An exposed protein surface that mixes apolar side chains with backbone and polar groups poses a problem of compensation: a binder must repay, through close packing or hydrogen bonds, the cost of displacing water. The site considered here is such a surface, built from strands, loops and a helix of a secreted NLP/P60 family protein from Actinomycetes. The binder is a nanobody. All structures and binding outcomes are computational predictions, and none comes from an assay.

Target sequence: MGGDGPGSYDCSGLTQAAWRSAGVSLPRTTYTQINAGTRVPRSGLAPGDLVFFYSGVSHVGLYIGGGKMIHAPRPGAPVRVAPIDEMPFAGATRPA

Starting nanobody: QVQLVESGGGLVQAGGSLRLSCAASGSTSSIEITGWYRQAPGKQRDFLAVIARSGSTYYADSVKGRFTISRDNAKNTAYLQMNSLKVEDTAVYYCAAFAALRPFRVYWGQGTQVTVSS

In silico complex, binder last:
Amino acid sequence: MGGDGPGSYDCSGLTQAAWRSAGVSLPRTTYTQINAGTRVPRSGLAPGDLVFFYSGVSHVGLYIGGGKMIHAPRPGAPVRVAPIDEMPFAGATRPA
Amino acid sequence: QVQLVESGGGLVQAGGSLRLSCAASGSTSSIEITGWYRQAPGKQRDFLAVIARSGSTYYADSVKGRFTISRDNAKNTAYLQMNSLKVEDTAVYYCAAFAALRPFRVYWGQGTQVTVSS
Repeated sequence: MGGDGPGSYDCSGLTQAAWRSAGVSLPRTTYTQINAGTRVPRSGLAPGDLVFFYSGVSHVGLYIGGGKMIHAPRPGAPVRVAPIDEMPFAGATRPA
Repeated sequence: QVQLVESGGGLVQAGGSLRLSCAASGSTSSIEITGWYRQAPGKQRDFLAVIARSGSTYYADSVKGRFTISRDNAKNTAYLQMNSLKVEDTAVYYCAAFAALRPFRVYWGQGTQVTVSS
């Protein structure tokens, strides 16, 4: 559990579940995921970038453009498209 | 690897319609999301629409109600139906595939020109 805030769960596991069928092995914690690539400012987001949320970096989505991402909103929930403004932005990375 | 080929672009009068196609080949079962984007000269590439594996669709506000994204899984082809075209829609249109290969990849087509005349 990578230093997430109260009541938050390690959302990196959800990102791994969403990507597992595709053979992509994402790091288990959101802190590992946010450090796995090149940092990207919000103004420089491109499709394929990972976006992270909350001061504890407790949630992650995959940016698809147009201010939208895909993410699993909670453990066990289906992956859905959502605006990146739905949650407080904490950073972004471009995976290698 | 995934390869994408766009087609269906061309010259059209304002108010007209075009249907763009994005044929995918290669590791197409790995595609989670297909999308359409466009780039006018001197501008950034803009998001238009996406369709997810689940069938869910999402649109940029600028094209909502005029453009429709769809796909035919049997043909591994996504479509962008563009209605009520405006001169401002003139651009090179690109499709993108968000594929879960190792490593995860975003693939782009070569683009197809759409020119809307008044």

Numbering runs sequentially along each chain rather than following an antibody scheme. Residues belong to the binder unless assigned to the target. Each candidate is made from, and compared with, the best design so far, called the reference.

## Candidate 1

F98->G/V106->G removes two CDR3 side chains. F98 rests against target P47, G48 and I64, while V106 grazes target P47 and G48. Predicted binding trails that of the reference. No reliable pose emerges, plausibly because the glycines sacrifice packing and make the loop more flexible.

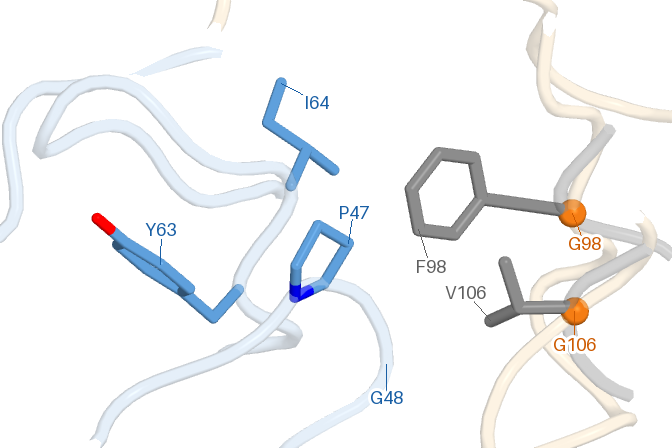
F98->G/V106->G, overlaid on the reference pose near target P47, G48 and I64, with old side chains gray, new ones orange and target residues blue. Throughout, dashed lines are the polar contacts of just the one model drawn; a bond that most other predictions lack is treated as absent in the text.

## Candidate 2

P103->F replaces a CDR3 proline that only brushes target A96. According to the structural model, binding is essentially unaffected. The ring meets target helix residues T29 and Q33, but the pose shifts, which may offset the added contact.

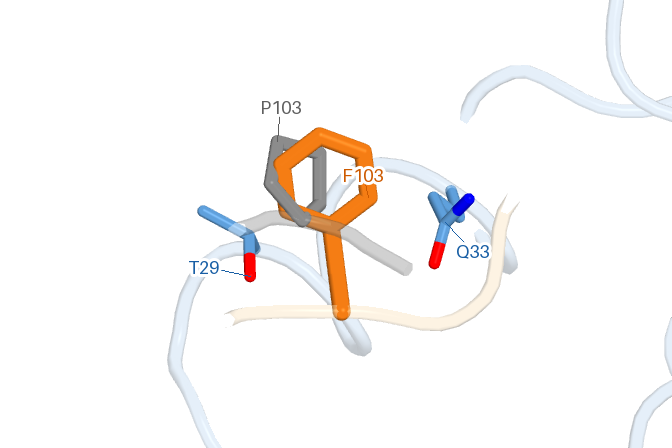
P103->F beside target T29 and Q33, with the old binder overlaid on the new pose.

## Candidate 3

R102->Y/P103->D alters neighbours that lightly touch target G23 and A96, respectively. The predicted call is better, and this candidate becomes the reference. In a shifted pose, Y102 skims target V24 and L26, while D103 has no lasting contact. These sparse contacts do not explain the gain, and neither mutation can be credited alone.

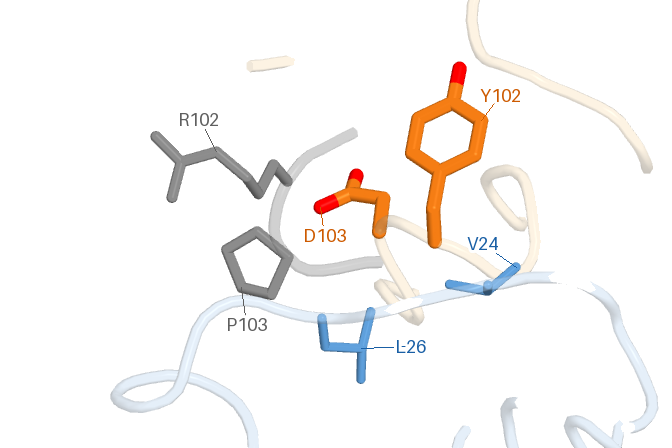
R102->Y/P103->D near target V24 and L26, with the old binder overlaid on the new pose.

## Candidate 4

Y58->I/Y102->W changes a CDR2 tyrosine lying against target V81 and the tyrosine skimming target V24 and L26. Modelled engagement of the target persists about unchanged. I58 contacts target K68 and V81, W102 settles on target V24, and L101 reaches target L62. The extra contacts bring no evident benefit, and the reference stands.

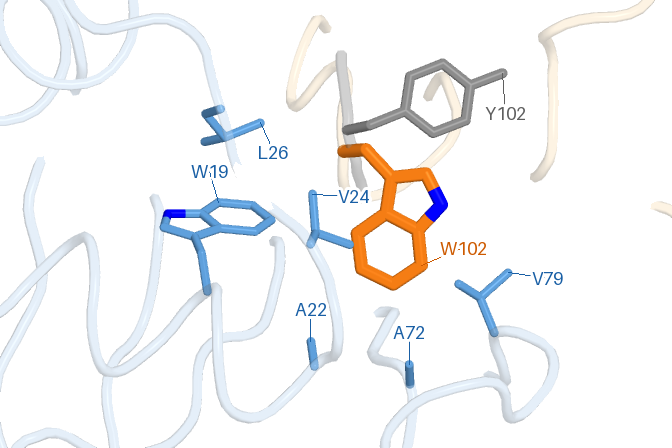
Y102->W among target W19, V24 and L26.

## Candidate 5

V50->L/F98->V affects two residues that share target I64, with F98 also covering target P47 and L62. Grafting the pair onto the reference greatly loosens its predicted grip. No dependable pose remains. The longer leucine may crowd the interface, the smaller valine may leave a cavity, or both.

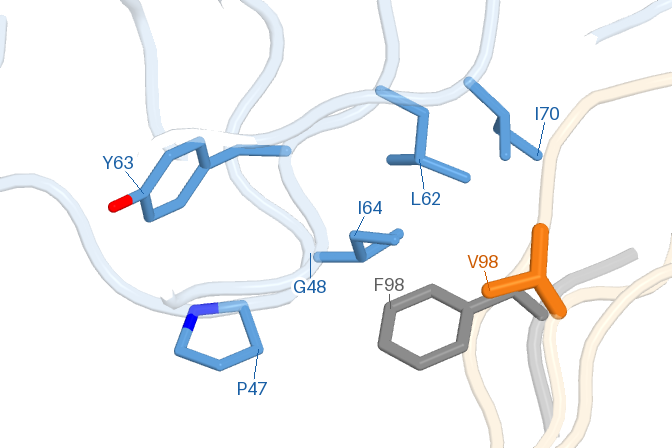
F98->V, overlaid on the reference pose near target P47, L62 and I64.

## Candidate 6

L101->T/R105->S shortens two CDR3 residues: L101 contacts target V79, and R105 hydrogen-bonds to target Q33. Computed binding falls below that of the reference. The pose moves, T101 has no steady partner, S105 merely brushes target L62, and framework Y37 loses its packing on target I64. Both replacements probably lack the reach of the originals.

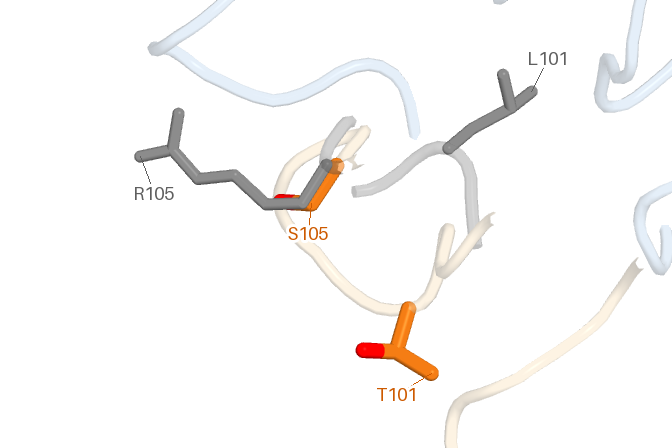
L101->T/R105->S, with the old binder overlaid on the new pose and no target residue close enough to draw.

## Candidate 7

L101->T alone changes the leucine lying against target V79. The model predicts a large decrease in binding and finds no convincing pose. A short, polar, β-branched side chain seems a poor substitute beside this apolar residue, although the contacts do not explain why the loss was milder with R105->S present.

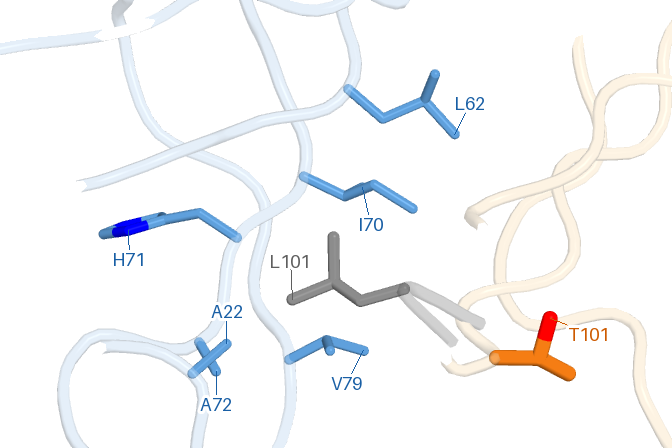
L101->T, overlaid on the reference pose near target L62, I70 and V79.

## Candidate 8

Y102->R/R105->S restores the original arginine where tyrosine skims target V24 and L26, and replaces the hydrogen-bond partner of target Q33. The computed verdict is worse. Neither new residue holds a contact, and in the displaced pose Y37 again loses its packing on target I64. The resemblance to candidate 6 suggests a role for the shared R105->S.

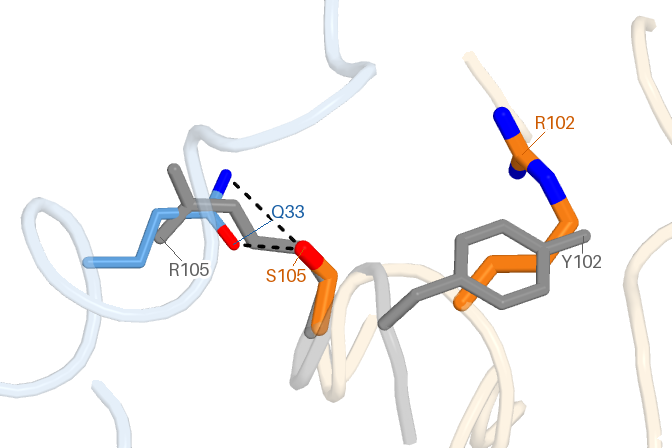
Y102->R/R105->S near target Q33, with the old binder overlaid on the new pose.

## Candidate 9

F98->L/Y102->F exchanges the ring on target P47, L62 and I64 for an aliphatic group and strips the hydroxyl from the residue near target V24 and L26. Predicted engagement wanes sharply, leaving no credible pose. Leucine may be unable to reproduce the broad, flat face of F98, though Y102->F could also contribute.

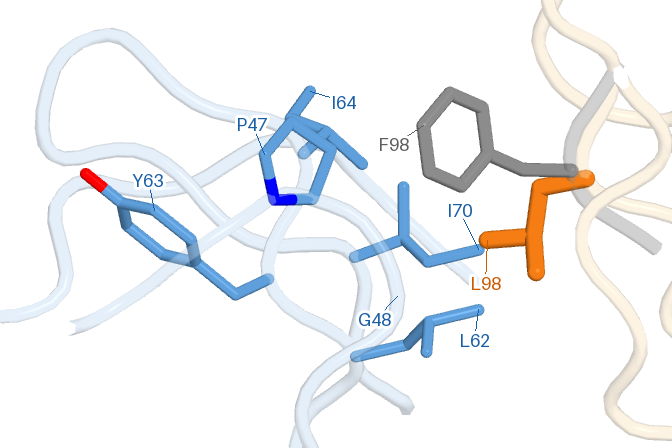
F98->L, overlaid on the reference pose near target P47, L62 and I64.

## Candidate 10

R105->G removes the side chain that hydrogen-bonds to target Q33. This mutation loosens the modelled grip. G105 makes no persistent contact, and the pose changes. Together with the serine variants, this suggests that a long polar side chain helps position CDR3 against the target helix.

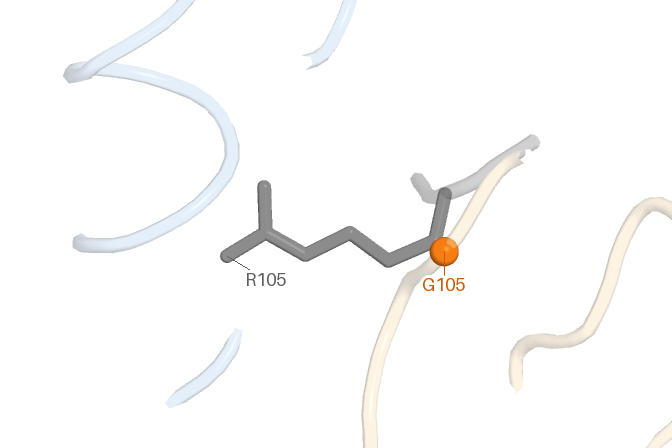
R105->G, with the old binder overlaid on the new pose and no target residue close enough to draw.

## Candidate 11

I33->L substitutes an isomer for the CDR1 residue resting on target I70. Predicted binding resembles that of the reference. L33 keeps that contact and adds target V81, but rearranging the same apolar volume apparently gains little.

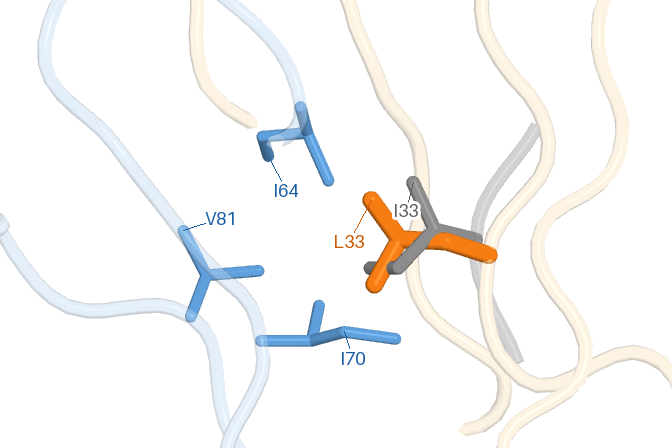
I33->L beside target I64, I70 and V81.

## Candidate 12

I33->Y places an aromatic side chain at the same contact with target I70. According to the model, binding increases, and this candidate becomes the reference. Y33 spans target I70, V79, R80 and V81, while F98 gains target I70 and A100 gains target L62. The ring probably covers this largely apolar patch more fully than isoleucine or leucine can.

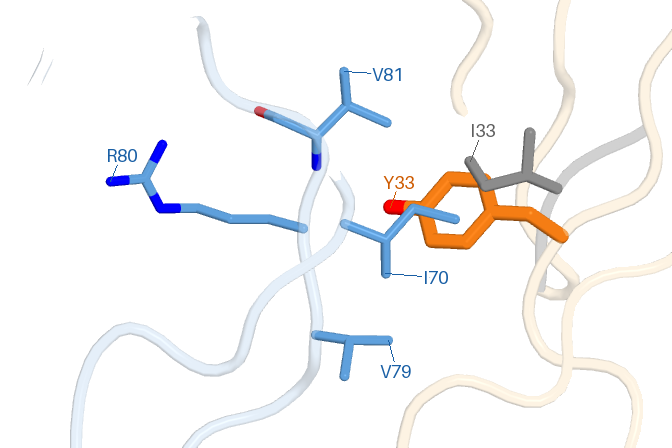
I33->Y against target I70, V79, R80 and V81.

## Candidate 13

L101->Q/R105->K changes the leucine on target V79 and an arginine that now only grazes target Q33, L62 and A96. The predicted call is no appreciable difference, so the reference is kept. Q101 retains target V79, and K105 still brushes target Q33 and L62. Preserved length may explain why these replacements are tolerated where shorter ones were not.

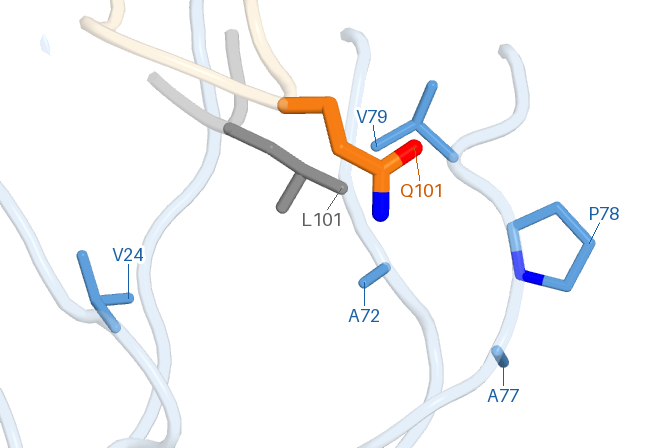
L101->Q near target V24, A72 and V79.

## Candidate 14

Y33->L/F98->I replaces two rings, the first on target I70 and V79 to V81, the second on target L62, I64 and I70. Computed engagement drops steeply, and no reliable pose is found. Both rings converge on target I70, so losing them together plausibly hollows out the interface.

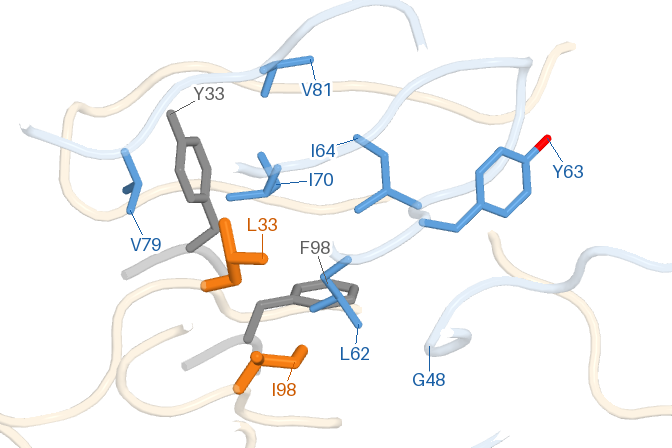
Y33->L/F98->I near target L62, I64, I70, V79 and V81.

## Candidate 15

A52->H/D103->F enlarges a CDR2 alanine with no stable contact and an aspartate that now lightly touches target L26 and T30. The pair improves the predicted grip and becomes the reference.

H52 only grazes target V79, and F103 target Q33. Elsewhere, Y58 gains packing on target K68 and the F104 backbone hydrogen-bonds to target Q33, while A100, L101 and F104 lose target L62, V79 and W19, respectively. The benefit may therefore be indirect, and it cannot be assigned to either mutation.

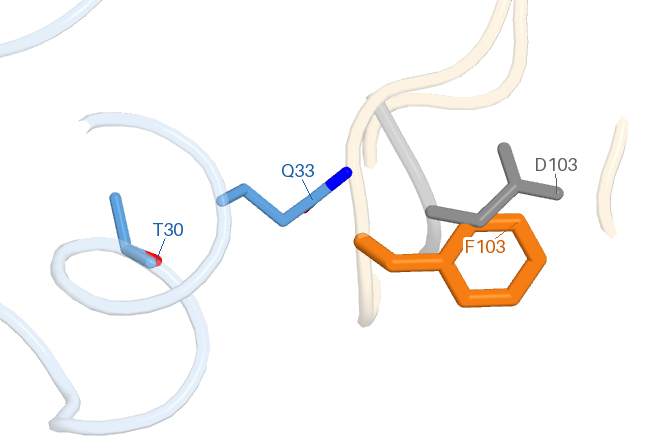
D103->F beside target T30 and Q33.

## Candidate 16

Y33->F/Y102->R removes the hydroxyl from the ring covering target I70 and V79 to V81, and replaces a tyrosine now brushing target T29. Predicted binding lags far behind that of the reference. F33 keeps only target I70 and V79, and R102 forms a backbone hydrogen bond with target T29. V50, Y58 and F98 lose target I64, K68 and I70, respectively. The tyrosine hydroxyl at position 33 may help seat the ring, but its effect is not separated from that of Y102->R.

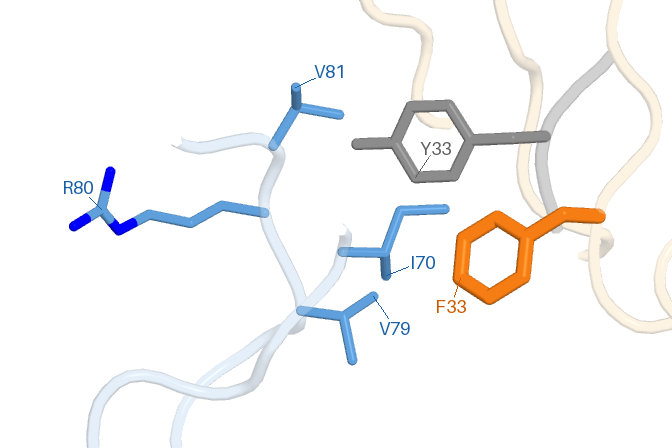
Y33->F near target I70, V79, R80 and V81.

## Candidate 17

Y33->I/H52->A returns two positions to their starting residues, replacing the tyrosine on target I70 and V79 to V81 and the histidine grazing target V79. In the model, binding decreases greatly. I33 touches only target I70, A52 has no steady contact, and F47 and F98 lose target I64 and I70, respectively. Reduced coverage by position 33 is a likely contributor, consistent with candidate 12.

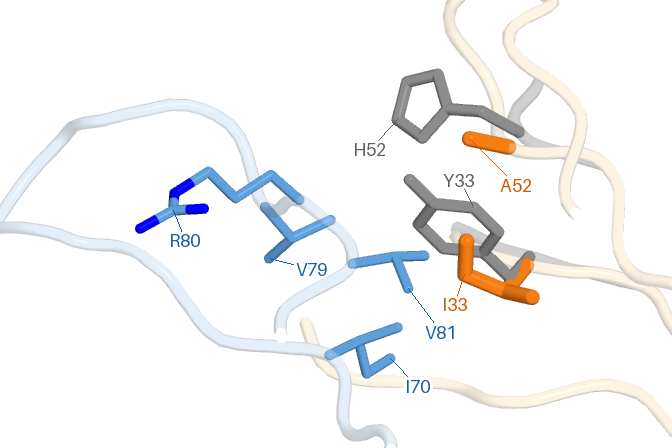
Y33->I/H52->A near target I70, V79, R80 and V81.

## What the target wants from a binder

The best design is candidate 15, which differs from the start by I33->Y/A52->H/R102->Y/P103->F. It is predicted to bind far better than the starting nanobody, with moderate confidence in the modelled interface.

Final nanobody: QVQLVESGGGLVQAGGSLRLSCAASGSTSSIEYTGWYRQAPGKQRDFLAVIHRSGSTYYADSVKGRFTISRDNAKNTAYLQMNSLKVEDTAVYYCAAFAALYFFRVYWGQGTQVTVSS

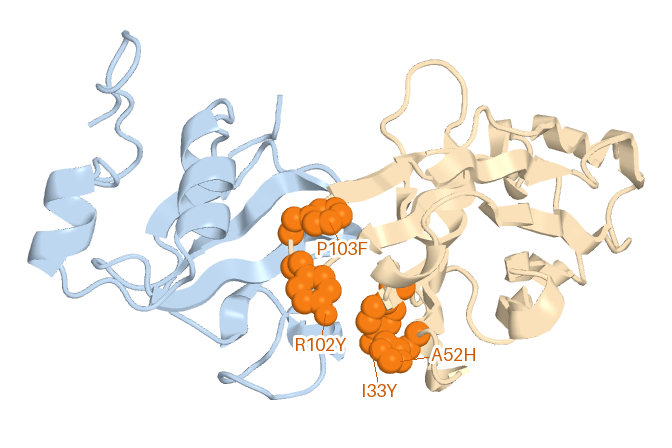
The final complex, with the target pale blue, the binder pale orange and side chains that differ from the start shown as orange spheres.

The predictions favor broad aromatic coverage of the target's apolar strands. Tyrosine at position 33, the only individually demonstrated gain in the model, covers target I70 and V79 to V81, while F98 covers target L62, I64 and I70. Every candidate that replaces F98 loses a reliable pose, though each carries a second mutation.

Around these rings, Y37, F47 and V50 enclose target I64, with Y37 hydrogen-bonding to its backbone. W108 rests on target P47, and Y58 packs against target K68 and V81 and hydrogen-bonds to the former. F104 lies on target T30, L50, V60 and L62, with a backbone hydrogen bond to target Q33. Of these residues, only V50 and Y58 were varied.

At the periphery, the predictions favor keeping H52, Y102 and F103, whose individual contributions remain unresolved, and side chains with sufficient reach at 101 (leucine or glutamine) and 105 (arginine or lysine). They disfavor smaller residues at 33 and 98, threonine at 101, and serine or glycine at 105.